The target is the Stage 0 sporulation protein A homolog from Clostridia.

Target sequence: MRIALCSYSQKEKETALLMRLGKVDRFDNGVFCVYAMQRDGPYDAVVVMEDGARGMNFCMSIRGYSKDVPLLWISDQAEFEPQSRRMQADTFLVKPVTEYQLREAVSQLLQKTTRRNEPREEDE

Starting minibinder sequence: NLGVTLEEAKELIKEAAELVEEAEKLVDAMKLGDEYLILLIDALFAFNMFDVYALPEKEQKEIDKVYDHASKVFAKAARKKRAAEKAQ

Computed backbone of the complex, before any changes:
Amino acid sequence: MRIALCSYSQKEKETALLMRLGKVDRFDNGVFCVYAMQRDGPYDAVVVMEDGARGMNFCMSIRGYSKDVPLLWISDQAEFEPQSRRMQADTFLVKPVTEYQLREAVSQLLQKTTRRNEPREEDE
Amino acid sequence: NLGVTLEEAKELIKEAAELVEEAEKLVDAMKLGDEYLILLIDALFAFNMFDVYALPEKEQKEIDKVYDHASKVFAKAARKKRAAEKAQ
């Protein structure tokens, strides 16, 4: 399972938590996340932990490339919930978000990817 | 990588700031349809045209100001929409 964590800050604690669910790649620019998907294939979940218009811009980059990659947006402002619907985020959370909430939200995204990408018997 | 010069980036930053100012004028006038939102989206898209972190610190700070202003305009529009809905 491959997870992208997008934020302008380090997010060391969140990275360590999500590493229990899969391989975590950190991006401080949405365009670099898109380049990684172009190069290496889609992520199983993309987590945008960035507030306001910066977070929206991450989501715009991701959705400009893929309409269906599982996307979680975590923002400090509930006022961006209509924009999360416009960006077709699978989940929108408003800070504060507990470690439990973060882990559960990402696990749900990974389950969506597992169902879509479930191996067929002839692939084994 | 993204292939813009410093002067092109400076011009994109200025244009983005102007788009956010125009969006705010629409929001202040209670024009809360799609037009202000398109202006904000276009302003934010400008910052996907280049590697922001390759720019000098001065230009990075100018971009921060545009993002902060855009965030405030988004929030203002949301509050005005809620207030208008309550008045109905």

All structures and binding effects described here are computed predictions, not measurements.

The first candidate puts alanine in place of the binder's Ile41, and it ranks far lower than the start. Isoleucine on helix 2 rests against target Met56, whereas alanine only grazes Met56 and Met60. Binder Tyr53 also loses contact with target Asp28. A methyl group is probably too short to cover these hydrophobic methionines.

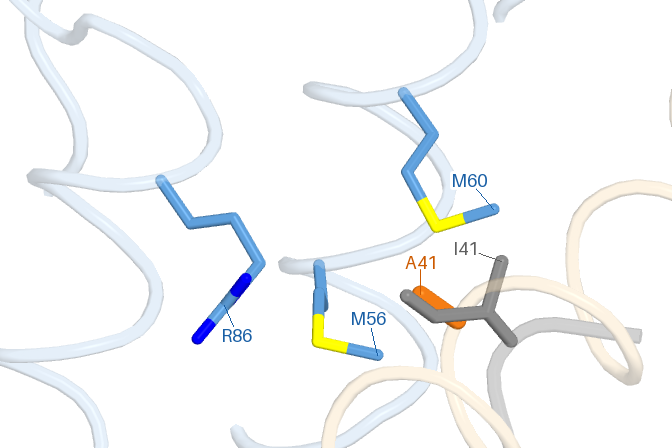
Alanine (orange) in place of Ile41 (gray), with target Met56, Met60 and Arg86 in blue. These views use one predicted model apiece and draw its polar contacts as dashes; a bond that most other predictions lack is treated as absent in the text.

Methionine in place of Ser71, on binder helix 3, is strongly disfavored by the calculation. The serine donates a hydrogen bond to the backbone of target Ala53, and with methionine no reliable bound arrangement emerges. A position so close to the target's main chain likely has little room for a long side chain.

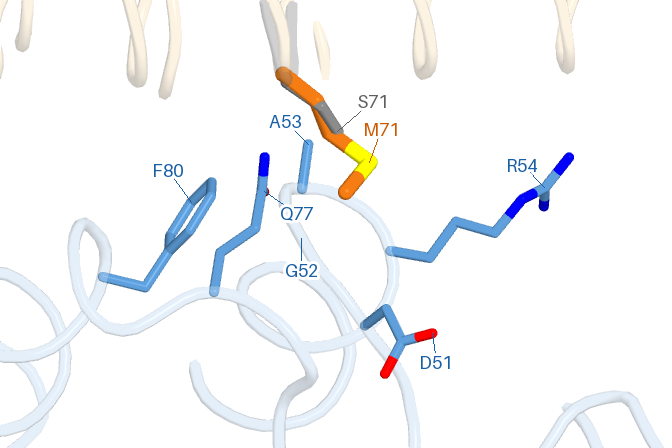
Methionine in place of Ser71, overlaid on the starting pose near target Gly52, Ala53 and Phe80.

With tryptophan in place of Phe74 on helix 3, predicted binding is greatly reduced. Both rings lie against target Ala53, Met56, Phe80 and Gln83, but binder Ile41 now loses contact with Met56. The larger indole may disturb neighboring packing while keeping its own partners.

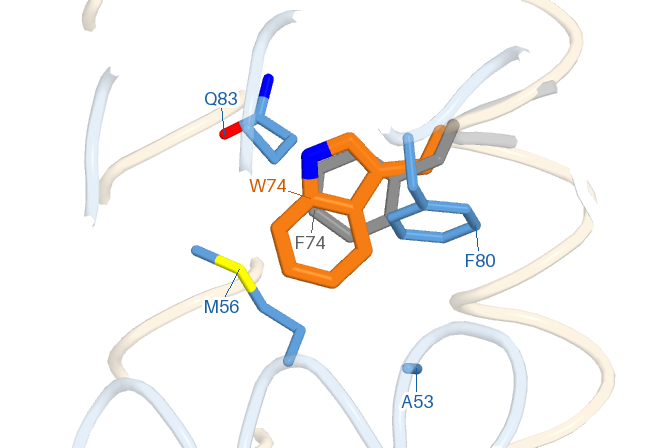
Tryptophan in place of Phe74, among target Ala53, Met56, Phe80 and Gln83.

Glutamate in place of the binder's Asp51, together with leucine in place of Phe74, ranks far lower. Loop position 51 still touches target Phe32, and leucine keeps the phenylalanine's partners. Elsewhere, binder Leu44 loses target Met56 and Met60, binder Ile41 shifts from Met56 to Met60, and binder Asp34 gains a salt bridge to target Arg86. Poorer methionine packing may be the cost, though neither mutation can be singled out.

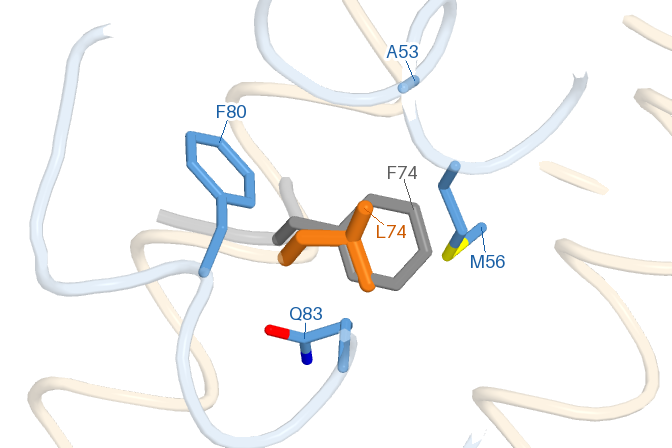
Leucine in place of Phe74, with target Ala53, Met56, Phe80 and Gln83.

Combining tryptophan in place of Tyr67 with methionine in place of Ser71 is predicted to diminish binding sharply. Tyr67, on helix 3, lies over target Ala53 and Arg54 and hydrogen bonds to Asn57, while the candidate cannot be placed with confidence. The methionine has that effect alone, so this says little about the tryptophan.

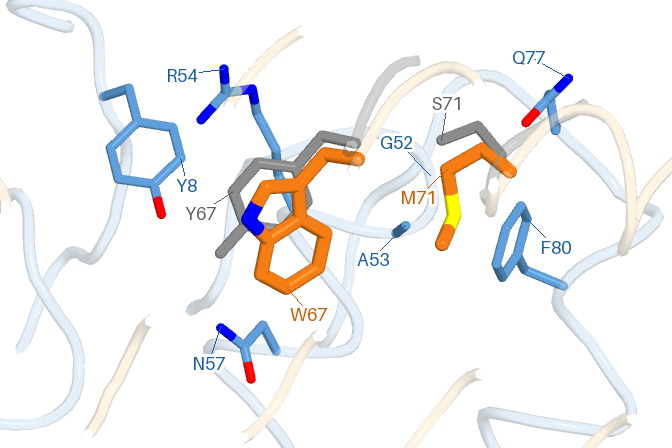
Tryptophan in place of Tyr67 and methionine in place of Ser71, overlaid on the starting pose by target Ala53, Arg54, Asn57 and Phe80.

Threonine in place of Ala78, farther along helix 3, is predicted to boost binding. Alanine simply touches target Glu79. Threonine keeps that contact, hydrogen bonds to the Glu79 backbone and reaches target Pro82, and binder Arg79 gains a salt bridge to Glu79. Having both a hydroxyl and a methyl seems to suit this partly polar spot. This candidate becomes the current lead.

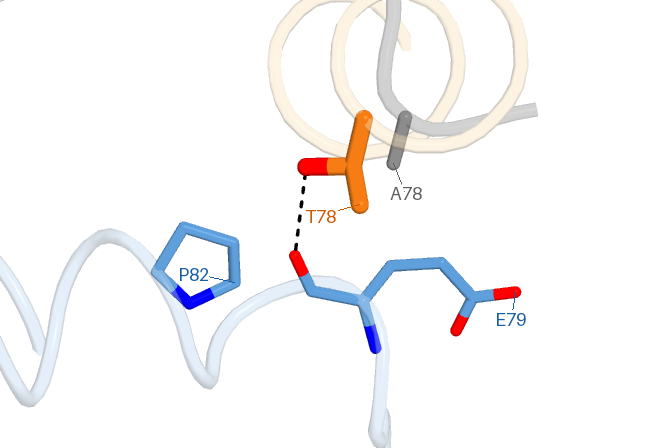
Threonine in place of Ala78, beside target Glu79 and Pro82.

On that background, leucine in place of Asn48 plus asparagine in place of Ser71 is heavily disfavored. Asn48, on helix 2, touches target Val31 and hydrogen bonds to Asn57 and Ser61; leucine merely leans on Asn57. Binder Leu44 also stops packing against that residue, though binder Phe45 gains target Met60. Since Asn71 keeps the bond to target Ala53, the lost bonds at 48 are a plausible cause, but extra bulk at 71 could also matter.

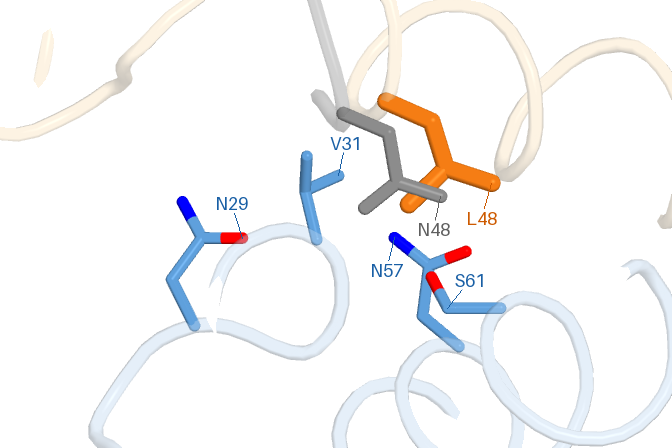
Leucine in place of Asn48, with target Asn29, Val31, Asn57 and Ser61.

Leucine in place of the binder's Arg79 leaves predicted binding essentially unchanged. This helix 3 position still contacts target Glu79 but gives up the salt bridge. That suggests the charge pair adds little, and that Thr78 helps mainly through its own contacts. The current lead keeps arginine.

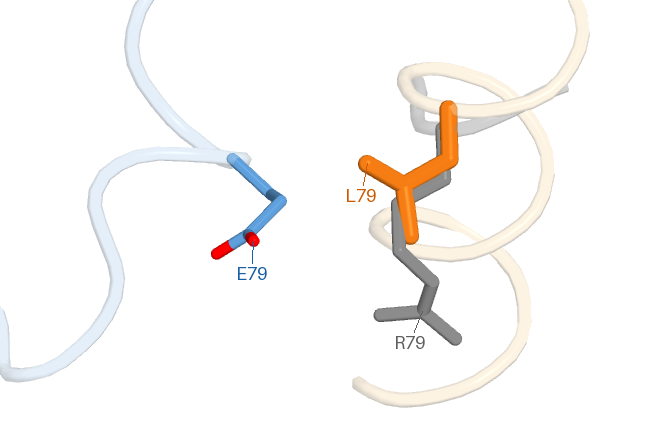
Leucine in place of binder Arg79, next to target Glu79.

A candidate with glutamate in place of Ile41 and glutamine in place of Tyr67 ranks lower. Position 41 trades target Met60, its partner in the current lead, for Met56 and a salt bridge to Arg86. Glutamine retains only target Arg54, losing the tyrosine's hydrogen bonds to Tyr8 and Asn57 and its packing with Tyr8 and Ala53. Binder Leu44 and Asn48 shed contacts too, and the new charge pair apparently cannot compensate.

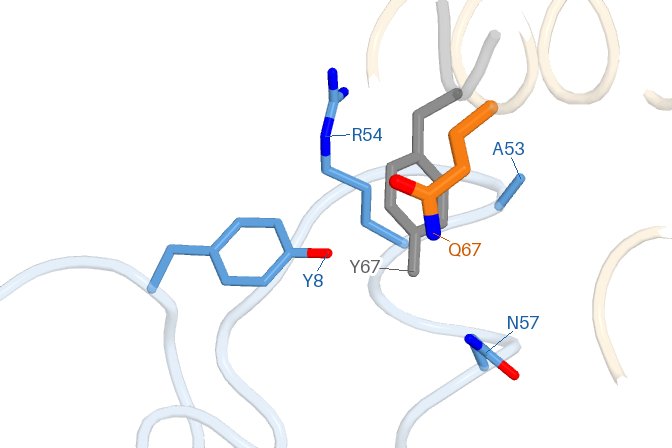
Glutamine in place of Tyr67, with target Tyr8, Ala53, Arg54 and Asn57.

The calculation strongly disfavors leucine in place of the binder's Asp51 paired with threonine in place of Asp64. In the current lead, Asp51 touches target Phe32, and Asp64 on helix 3 forms a salt bridge with target Arg54. The candidate has no dependable binding mode. Removing the arginine's charge partner could explain this, but the loop mutation may contribute.

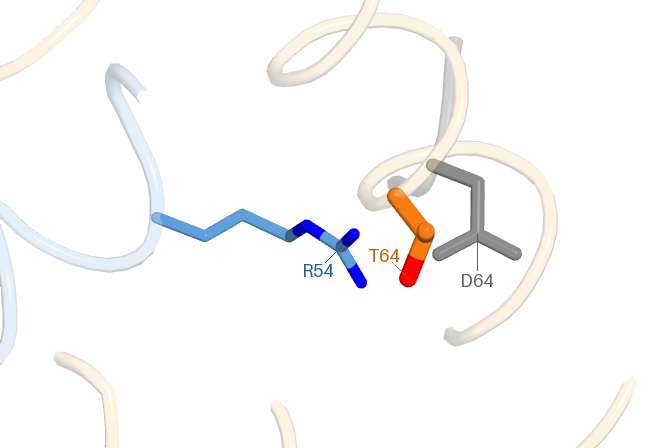
Threonine in place of Asp64, near target Arg54.

Isoleucine in place of Ala70 with valine in place of Phe74 ranks about level with the current lead and is not kept. Valine holds on to target Phe80 but loses Ala53, Met56 and Gln83. One turn away on helix 3, isoleucine settles against Ala53, which alanine hardly reaches, and binder Leu37 picks up Gln83. Neighboring side chains may be sharing out the ring's job.

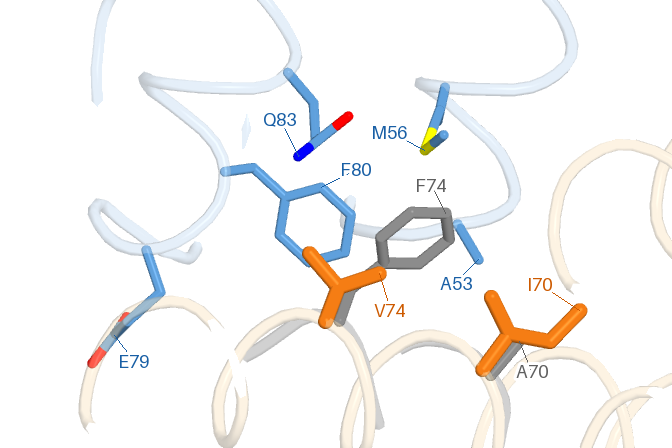
Valine in place of Phe74 and isoleucine in place of Ala70, with target Ala53, Met56, Phe80 and Gln83.

With lysine in place of Leu37 and valine in place of Ala75, predicted binding is reduced. Leu37 on helix 2 lies along target Arg86, which lysine scarcely contacts, perhaps because like charges repel. Valine on helix 3 keeps target Glu79 and adds Phe80, and binder Ile41 reaches Arg86. However, binder Leu44 loses target Met56 and Met60, and binder Phe74 loses target Ala53. Either mutation could be responsible.

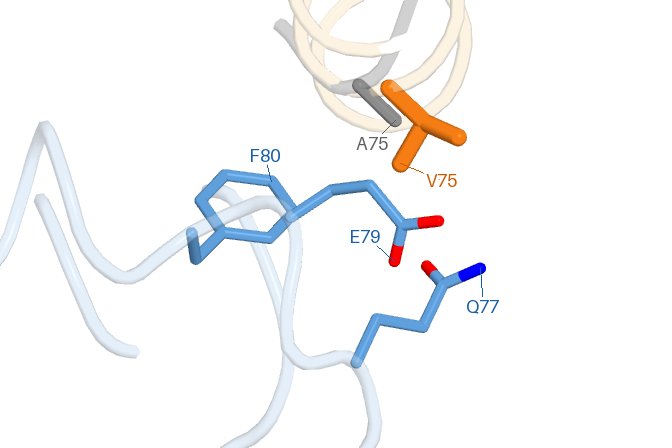
Valine in place of Ala75, beside target Gln77, Glu79 and Phe80.

Lysine in place of Tyr53 together with valine in place of Ile63 is favored by the calculation. In the binder's loop, lysine preserves the contacts with target Tyr8 and Asp28 and adds a hydrogen bond to the Tyr8 backbone. Binder Val52 now touches Tyr8, and binder Gln60 hydrogen bonds to it. On helix 3, Ile63 has no stable target contact and valine only brushes target Arg54. The closer fit around Tyr8 may explain the gain, though neither mutation is tested alone. Both join Thr78 in the current lead.

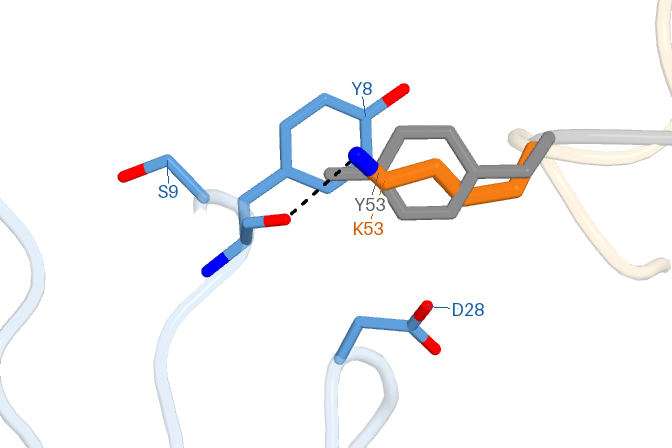
Lysine in place of Tyr53, with target Tyr8, Ser9 and Asp28.

Threonine in place of Ser71 makes no appreciable difference to predicted binding. It preserves the hydrogen bond to target Ala53 and the current lead's contact with Phe80, and adds Gly52. Binder Ile41 gains target Met60, and binder Lys53 forms a salt bridge with target Asp28. A small hydroxyl side chain seems to fit, but the extra contacts bring no clear benefit, and serine stays.

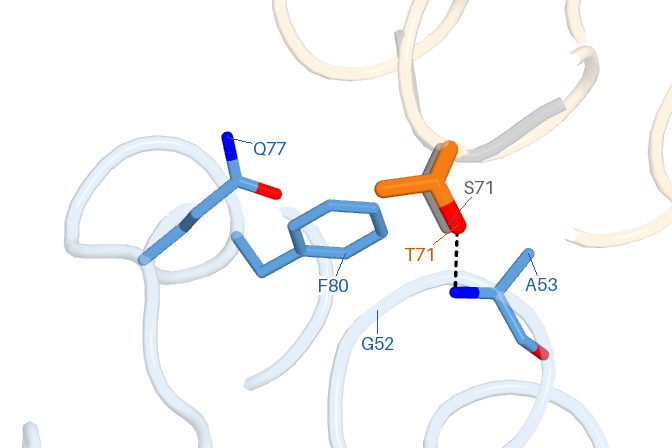
Threonine in place of Ser71, among target Gly52, Ala53, Gln77 and Phe80.

Aspartate in place of Leu37 combined with leucine in place of Ser71 ranks far lower. Aspartate could in principle pair with target Arg86, which Leu37 touches, but the modelled complex is too uncertain to tell. Leucine at 71 cannot reproduce serine's bond to target Ala53 and may crowd the site, although its effect is not isolated.

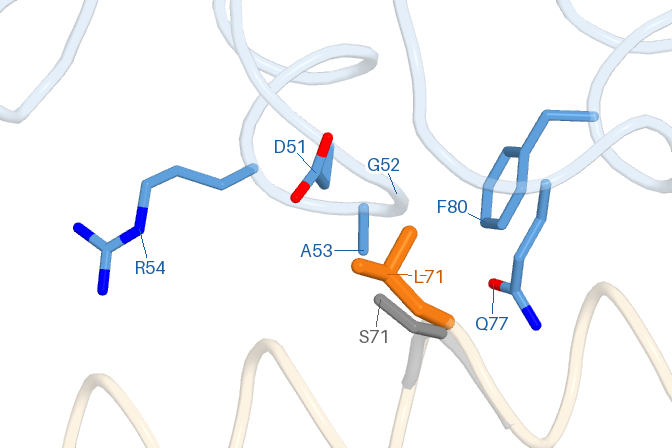
Leucine in place of Ser71, overlaid on the current lead's pose near target Gly52, Ala53 and Phe80.

For leucine in place of Ala46 on helix 2, predicted binding is about the same. Neither residue makes lasting contact with the target, so the added hydrophobic surface presumably goes unused. Binder Ile41 does gain contact with target Met60, but the mutation is not carried forward.

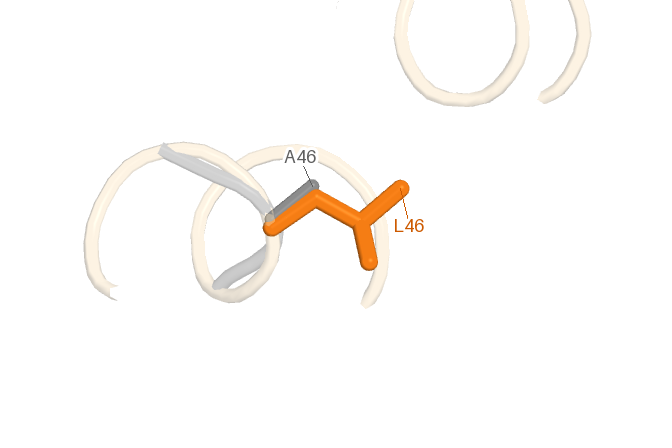
Leucine in place of Ala46, with no target residue near enough to show.

Leucine in place of Ile41 alongside glutamine in place of Phe50 is predicted to diminish binding. Leucine meets target Met60, which isoleucine only skims in the current lead. Loop position 50 goes from a glancing contact with target Asn29 to a hydrogen bond through its own backbone. Binder Lys53 pairs with target Asp28, while binder Asn48 loses target Val31. These changes, mostly gains, do not readily explain the result.

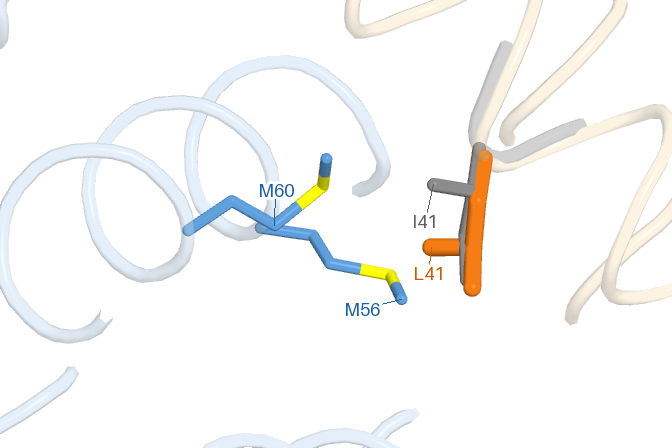
Leucine in place of Ile41, beside target Met56 and Met60.

Alanine in place of Leu44 with glutamate in place of Lys53 is strongly disfavored. Leu44 on helix 2 nestles among target Ala53, Met56, Asn57 and Met60, and Lys53 lies against target Tyr8 and Asp28. The candidate yields no trustworthy complex. Alanine probably leaves a hydrophobic gap and glutamate may repel Asp28, but the two effects cannot be separated.

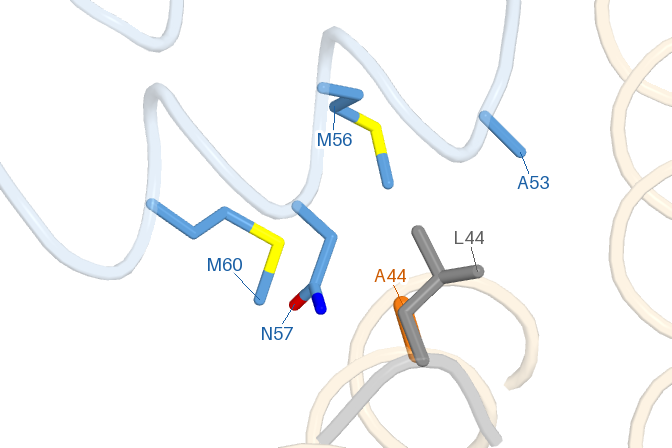
Alanine in place of Leu44, with target Ala53, Met56, Asn57 and Met60.

Phenylalanine in place of Ser71 ranks far below the current lead. Serine fits against target Phe80 while bonding to the Ala53 backbone, whereas phenylalanine leaves the binder's placement unresolved. As with methionine, the likely problem is too much bulk and no hydroxyl.

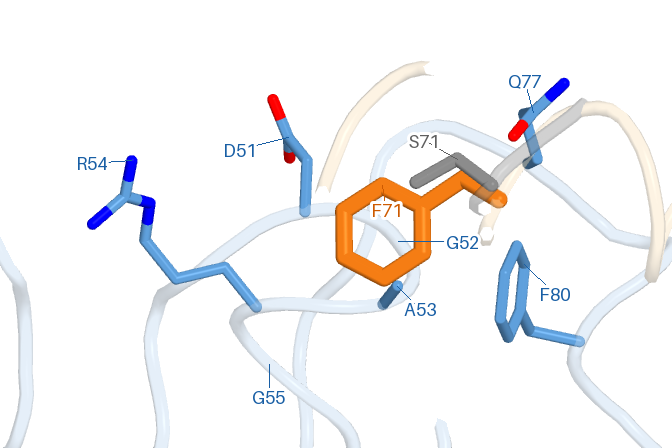
Phenylalanine in place of Ser71, overlaid on the current lead's pose by target Gly52, Ala53, Gly55 and Phe80.

The best design overall carries lysine in place of Tyr53, valine in place of Ile63 and threonine in place of Ala78. It ranks far higher than the start, and its interface is predicted with confidence.

Final sequence: NLGVTLEEAKELIKEAAELVEEAEKLVDAMKLGDEYLILLIDALFAFNMFDVKALPEKEQKEVDKVYDHASKVFAKATRKKRAAEKAQ

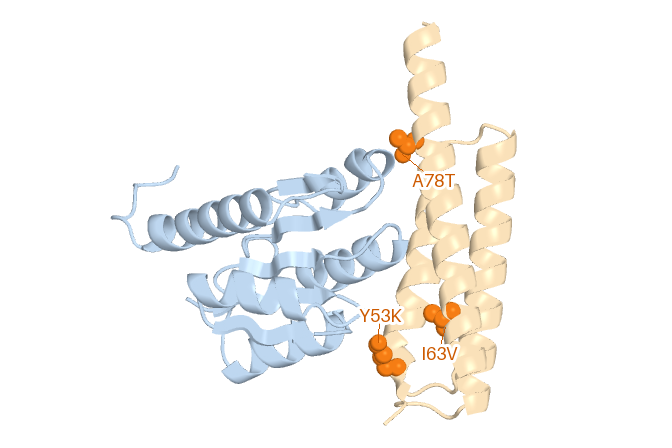
The whole final complex, with the target pale blue, the binder pale orange, and binder Lys53, Val63 and Thr78 as orange spheres.

Against this target, the predictions favor hydrophobic cover over its Ala53, Met56, Met60 and Phe80, supplied chiefly by binder Leu44 and Phe74. Isoleucine remains the choice at binder position 41 despite its variable contacts, and valine at 74 is tolerated when accompanied by isoleucine at 70. Position 71 calls for a small hydroxyl side chain, serine or threonine, that can bond to the backbone of target Ala53.

Around that center, the favored designs keep binder Asn48 and Tyr67 bonded to target Asn57, binder Asp64 paired with target Arg54, and binder Leu37 against target Arg86, although the evidence for each comes from paired mutations. The predicted gains lie at the edges, with binder Thr78 by target Glu79 and Pro82, and binder Lys53, introduced with Val63, by target Tyr8 and Asp28. Binder positions 46 and 79 accept leucine with little effect.

The clearest things to avoid in the binder are bulky residues at 71, tryptophan at 74 and alanine at 41. More tentatively, the predictions argue against shrinking Leu44, placing an acid at 53, or giving up the polar contacts at 48, 64 and 67.